Mutations in a minibinder against bacterial mannose-1-phosphate guanylyltransferase

This site on bacterial mannose-1-phosphate guanylyltransferase posed a problem of mixed chemistry. Built mostly from loops, it set aromatic rings, which favor burial, beside acids and amides, which need hydrogen-bond partners once water is displaced. All structures and binding outcomes described here were predictions from a modelled interface, not measurements.

Target sequence: MIHNLMYIELKTGYCDDGPAWIGYVKTSKTKNTIYFNNHAFQKSIGNYSNYIDIENGDEYWISGLKKKESNRHWAGHGKIMIDQRAVKEYLTLINEQELPLHLFEIVKIEDTFPIERVHKLLNEKRA

Starting binder, 65 residues: SEKLAAQVQEYKDYKALYKSESERLKNSPNKVEVKAAFRKRLYAMAESTIAEHGLTPKEFAEKAR

A model of the two together, with the target as the first chain:
Amino acid sequence: MIHNLMYIELKTGYCDDGPAWIGYVKTSKTKNTIYFNNHAFQKSIGNYSNYIDIENGDEYWISGLKKKESNRHWAGHGKIMIDQRAVKEYLTLINEQELPLHLFEIVKIEDTFPIERVHKLLNEKRA
Amino acid sequence: SEKLAAQVQEYKDYKALYKSESERLKNSPNKVEVKAAFRKRLYAMAESTIAEHGLTPKEFAEKAR
């Protein structure tokens, strides 16, 4: 579980006003699918994204965590929603003792991973 | 610069349409294809404006925010 802490940002095109999270993801056995917060993502080549929500087509930037700079990607801005369970691990990673609350909002993120729903979707695409 | 402002506003208006259509279509079986078409046009509008006015992509993003 500790190795699954990631940064997730919704990409909204050139205005780049999407929300972002730091939270725990689940990866598929093949590592082709990332699950987070009732969403499933697969790698997709985009101008300013590296993943797509395979159910609703939204583009995302998903990455590891940065130690010395903002996790925000490209022109992204606004507070980052950090899973309450992840705060201690994140502070250890960036070598800080306090979470700067002007940059972060602590939230409760549910571990909802739509594995069966996604398996059904992917099987339909192969049919 | 009046032309640039109009083009930026056209982009913002189309992006607002994309957001509203995305919500309307959230339960539709063809939402991914429709949203992809919207995104393709949004990027084309932005890239055309960038090229015409000599902007960087980030300069356009700041204006369209």

The starting binder had three helices. Its Y43, A46, I50, P57 and F60 packed around target Y14, while its K19, K35 and R39 formed salt bridges with target D17, D58 and E59, respectively. Each mutant was made from, and compared with, the best design so far, called the parent.

With A61M, the binder was predicted to hold the target about as firmly. In helix 3, alanine had rested against target W74, whereas methionine reached target Y14, C15 and D16. Binder R65 also gained polar contacts, but the rearrangement brought no net benefit, and alanine stayed.

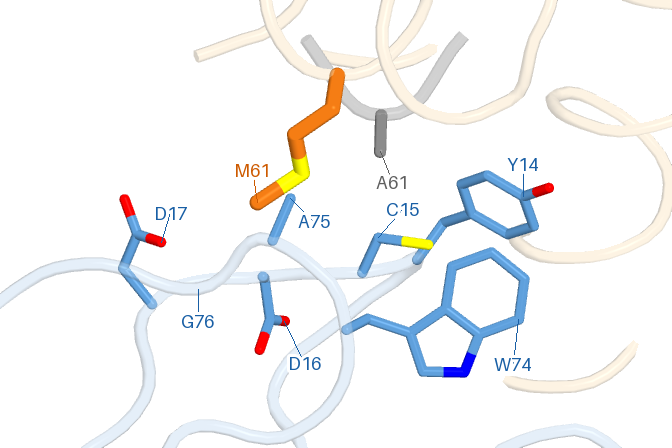
A61M near target Y14, C15, D16 and W74, with the old side chain gray, the new one orange and target residues blue. The close-ups each come from a single predicted structure, whose polar contacts are dashed; the text counts only contacts that most of the models share.

Y43V did essentially nothing to predicted binding and was not kept. The helix 2 tyrosine had packed against target Y14 and Y48 and hydrogen-bonded to target E59, while valine met only target N47. The ring's contacts therefore appeared dispensable in this parent.

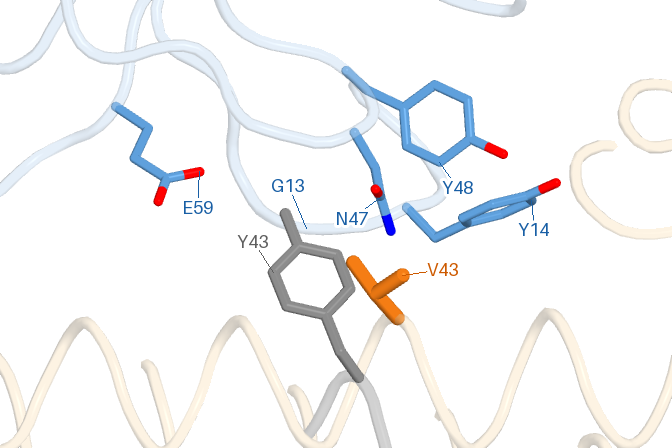
Y43V beside target Y14, N47, Y48 and E59.

The K58M mutant showed roughly unchanged modelled binding. Lysine in helix 3 had only grazed target W74, and methionine settled against target W74 and A75. The added nonpolar contact did not register as a gain, so the parent stood.

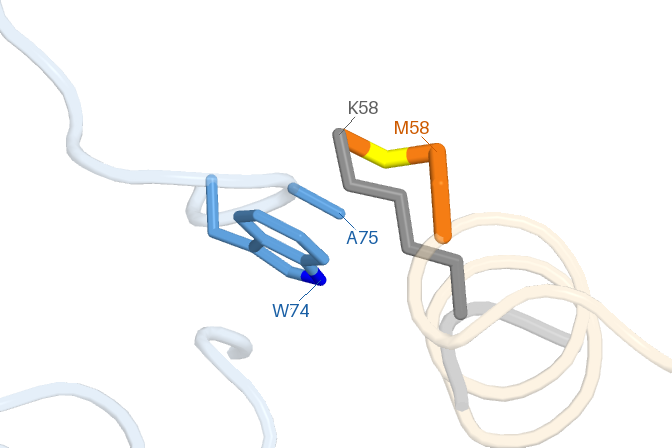
K58M beside target W74 and A75.

The model indicated that V32W with K35Q weakened the interface. In helix 2, valine had lain against target N56 and G57, and lysine had bonded to the target's N56 backbone and paired with its D58. The mutant could not be placed reliably and was dropped. Crowding by tryptophan or loss of the salt bridge could have been responsible.

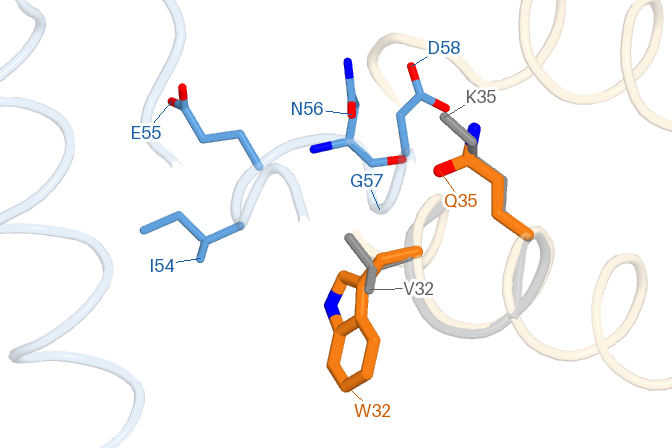
V32W and K35Q laid onto the parent's pose, near target N56, G57 and D58.

V8I left predicted affinity near the parent's and was not adopted. Neither side chain at this helix 1 position made a steady contact with the target, consistent with an extra carbon mattering little.

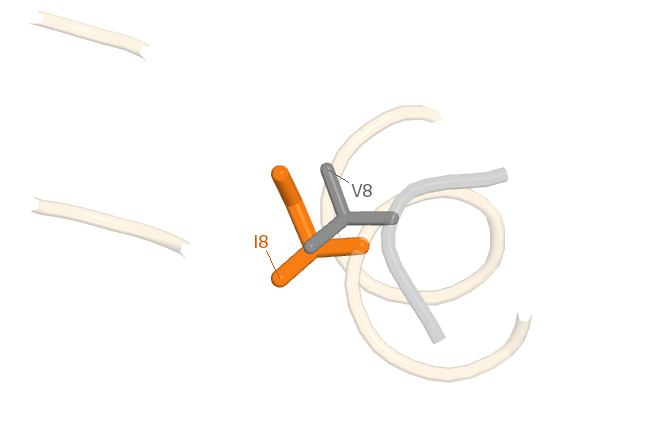
V8I, with no target residue close enough to be drawn.

Following R39S, computed affinity was maintained. The helix 2 arginine had bonded to the backbone of target G57 and formed a salt bridge with target E59. Serine hydrogen-bonded to that same glutamate, suggesting that a neutral donor could suffice. The parent kept arginine.

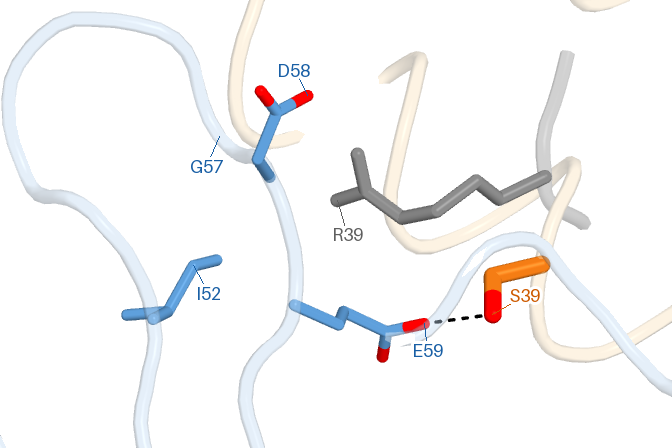
R39S near target I52, G57, D58 and E59.

With K58R, the modelled hold on the target was much the same, and lysine remained. Lysine had brushed target W74 and arginine brushed target A75, so the exchange preserved the charge and engaged little of the surface.

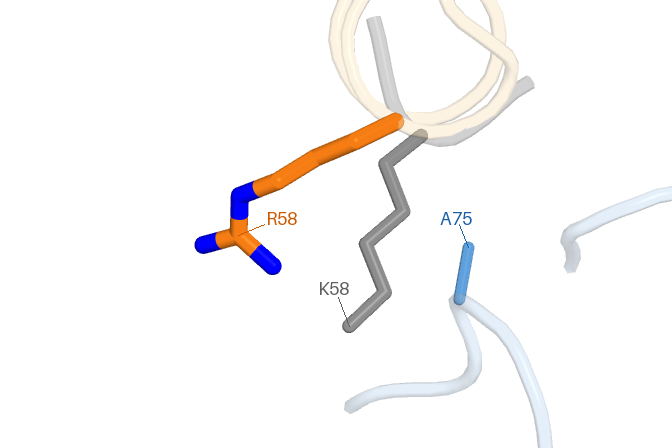
K58R near target A75, with the old binder laid onto the new pose.

For E47Y with K58I, the prediction was reduced binding. The helix 2 glutamate had hydrogen-bonded to target N47, while the lysine lay at the edge of target W74. No dependable pose emerged, and the pair was discarded. Binder position 58 had tolerated other residues, which cast suspicion on E47Y without isolating it.

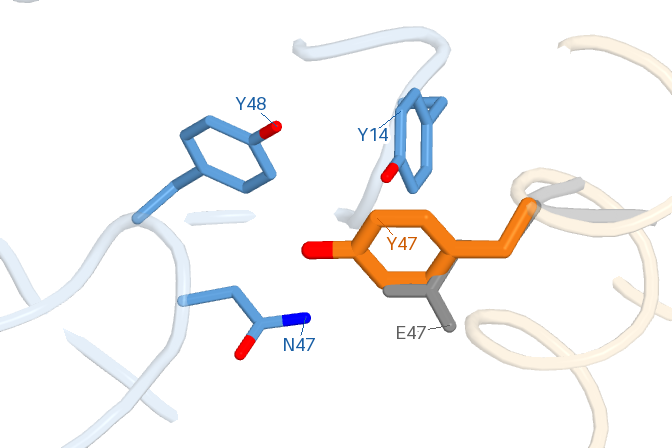
E47Y laid onto the parent's pose, near target Y14, N47 and Y48.

The mutant combining K31F and Y43N showed about the same predicted binding and was not kept. In helix 2, phenylalanine lay against target N56 as lysine had. Asparagine preserved tyrosine's contact with target Y14 but lost target Y48 and E59. Both mutations may have been neutral, or their effects may have cancelled.

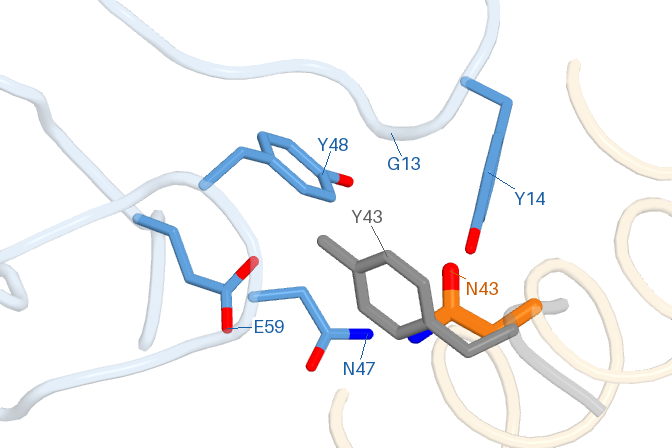
Y43N beside target Y14, N47, Y48 and E59.

In the model, Y43Q left the interface about as strong. Glutamine exchanged the tyrosine's packing and its bond to target E59 for a hydrogen bond to target N47. Tyrosine stayed, although this parent again seemed not to need a ring there.

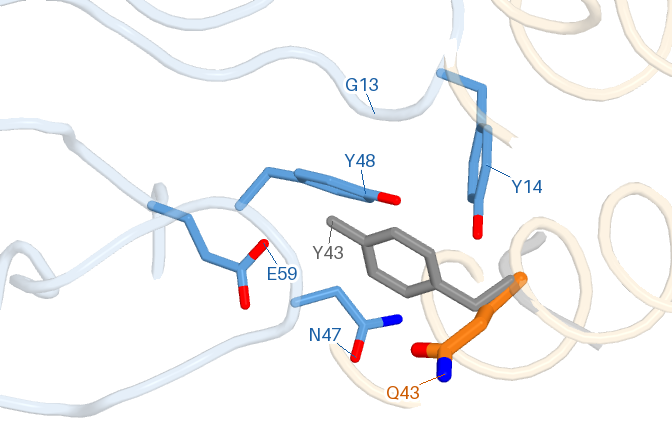
Y43Q beside target Y14, N47, Y48 and E59.

A46T with A61E diminished predicted affinity, and the parent stood. The alanines, in helices 2 and 3, had sat against target Y14 and W74, respectively. Larger, more polar side chains may have fitted poorly against those rings, but the mutant's placement was uncertain and neither mutation was tested alone.

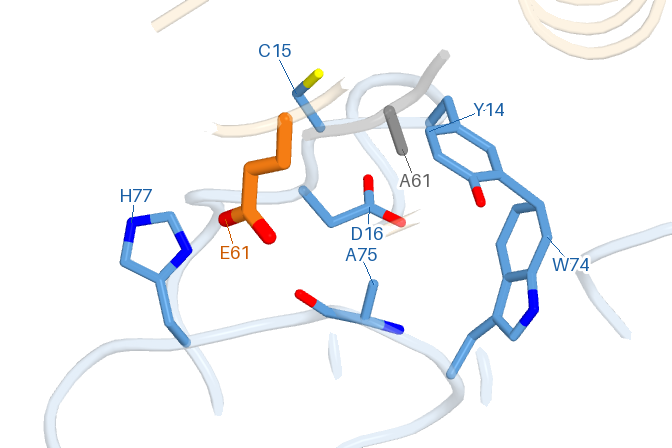
A61E near target Y14, C15, D16 and W74.

Following E47R, expected affinity decreased, and the mutation was dropped. Glutamate could accept a hydrogen bond from the amide of target N47, whereas arginine was a longer donor of opposite charge. With no trustworthy pose, the effects of size, charge and hydrogen bonding could not be separated.

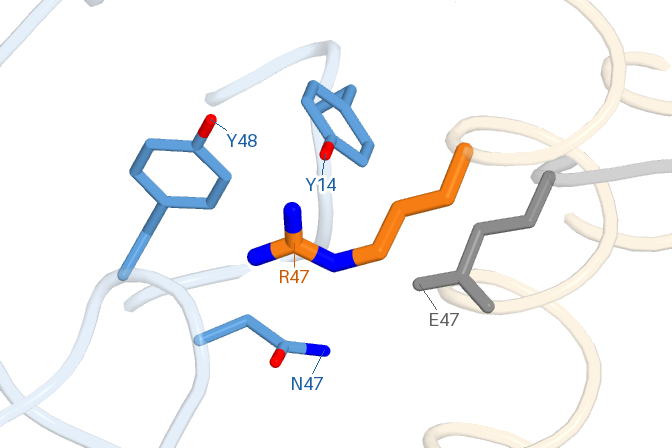
E47R near target Y14, N47 and Y48.

With K31I, the binder was predicted to hold the target far more firmly, and this mutant became the parent. Lysine had packed against target N56, yet isoleucine only skimmed target E55 and N56, so local contacts did not explain the gain. Elsewhere, binder K35 gained contact with target G57, binder E47 packed against and hydrogen-bonded to target Y14, and binder Y43 left target Y48. Isoleucine may have changed how helix 2 was seated. Hydrophobicity alone was a doubtful explanation, since phenylalanine had brought no gain alongside Y43N.

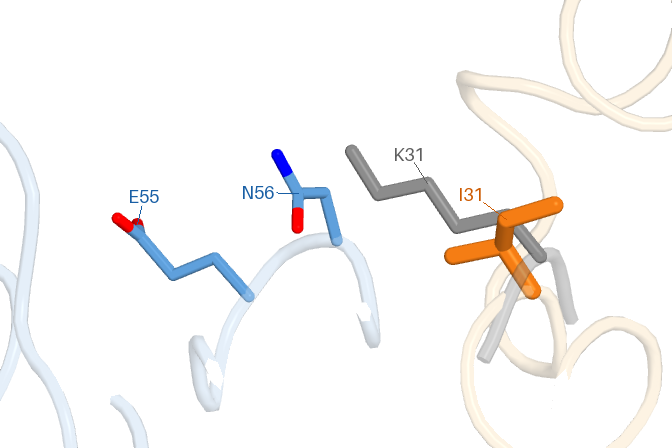
K31I beside target E55 and N56.

K15H enhanced predicted binding and was carried forward. In the new parent, this helix 1 lysine had touched target C15 and formed a salt bridge with target D17. Histidine instead hydrogen-bonded to the backbone of target T12. Binder Y11 gained packing against target Y14, while binder Y43 and E47 lost some contacts. The shorter side chain may have let helix 1 fit this loop better.

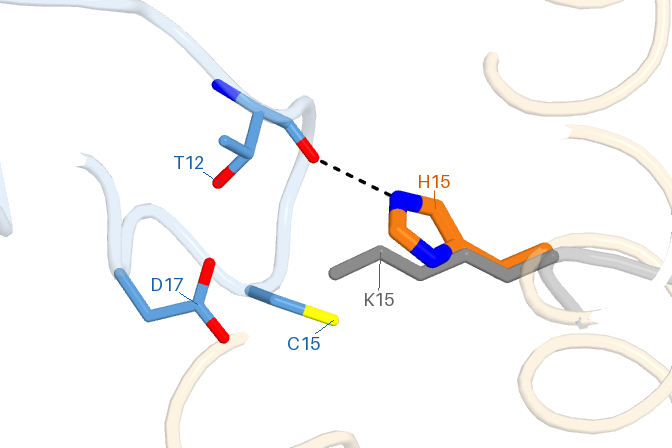
K15H near target T12, C15 and D17.

The mutant carrying K35H and A46I showed greatly reduced modelled binding, had no reliable pose, and was set aside. It replaced both the lysine that engaged target N56, G57 and D58 and the alanine against target Y14. Histidine, shorter and mostly neutral, would probably lose the salt bridge, and isoleucine might crowd the ring. Either could have caused the decline.

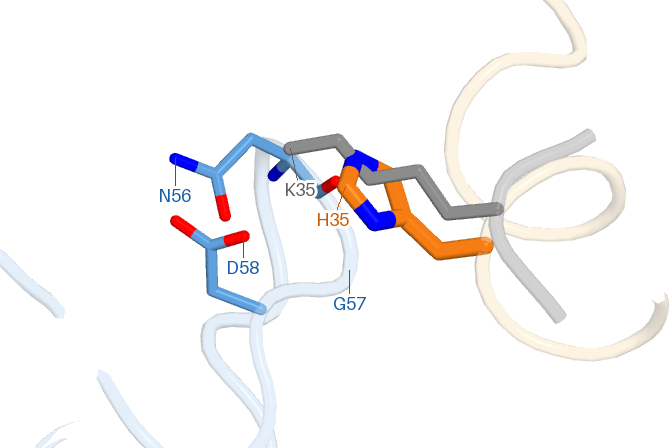
K35H near target N56, G57 and D58.

According to the model, Y11L weakened the interface severely, so tyrosine was retained. In helix 1, it had both packed against target Y14 and hydrogen-bonded to that residue's backbone. Leucine kept the packing but had no hydroxyl to offer. This pointed to the hydrogen bond as important, although shape and several contacts elsewhere also changed.

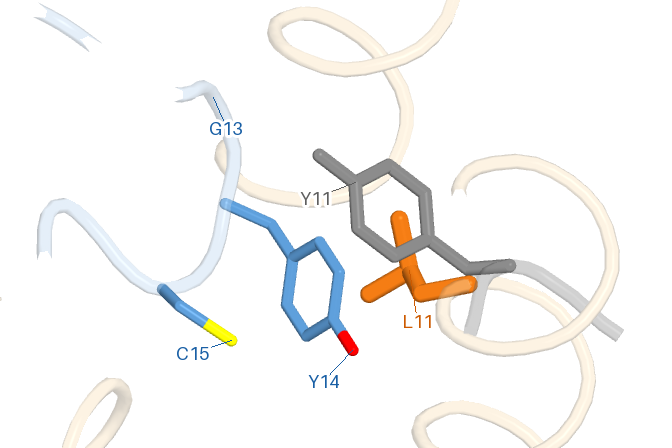
Y11L beside target G13, Y14 and C15.

E47N with A64V improved predicted affinity, and both mutations entered the parent. Binder E47 had by then made only glancing contact with target Y14 and N47, whereas asparagine hydrogen-bonded to target Y14. In helix 3, alanine had scarcely reached target C15, and valine packed against target Y14 and C15. Binder R65 lost its contacts with target C15 and its bond to target H77. The new interactions plausibly outweighed those losses, but neither mutation could be credited alone.

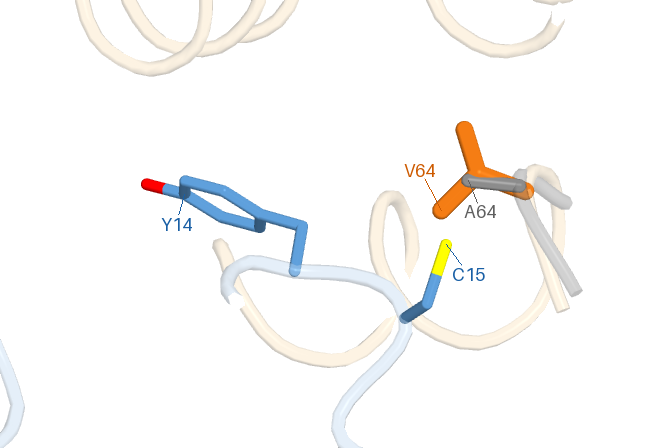
A64V beside target Y14 and C15.

Following Y43R and V64A together, computed affinity decreased, and the parent was kept. Tyrosine had lain against target Y14, N47 and Y48, while arginine hardly reached target N47. Returning to alanine gave up valine's packing on target Y14 and C15. Earlier tolerance at binder position 43 made the reversion a reasonable suspect, but arginine was never tested there alone.

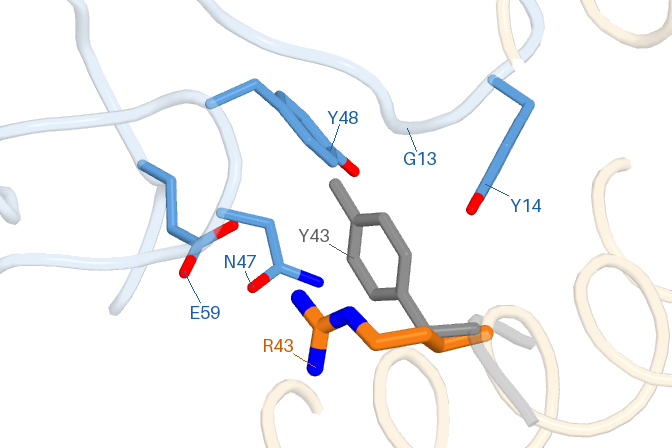
Y43R beside target Y14, N47, Y48 and E59.

The best design carried K15H, K31I, E47N and A64V, and was predicted to bind far better than the start, with a confidently modelled interface.

Final binder: SEKLAAQVQEYKDYHALYKSESERLKNSPNIVEVKAAFRKRLYAMANSTIAEHGLTPKEFAEKVR

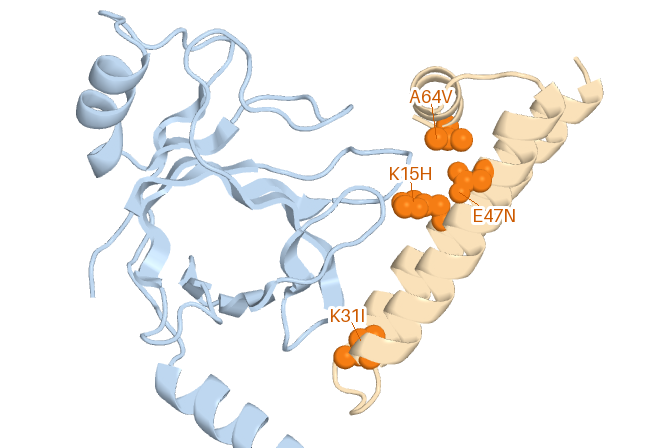
The final complex, with the target pale blue, the binder pale orange and side chains differing from the start as orange spheres.

Overall, the predictions favored a binder that surrounded target Y14 and hydrogen-bonded to its loop. Binder A46, I50, F60, A61 and V64 supplied nonpolar packing, binder Y11 bonded to the backbone, and binder N47 added another hydrogen bond. Binder K19, K35 and R39 met the target's acids, though serine had sufficed in place of the arginine. The gains traceable to single mutations came from isoleucine at binder position 31 and histidine at 15, while positions 8, 43 and 58 tolerated some variation in the starting design.

The clearest substitutions to avoid on the binder were leucine at 11 and arginine at 47. On the weaker evidence of paired mutations, the predictions also favored keeping lysine at 35, alanine at 46 and valine at 64, and avoiding large rings at 32 and 47 or an acid at 61.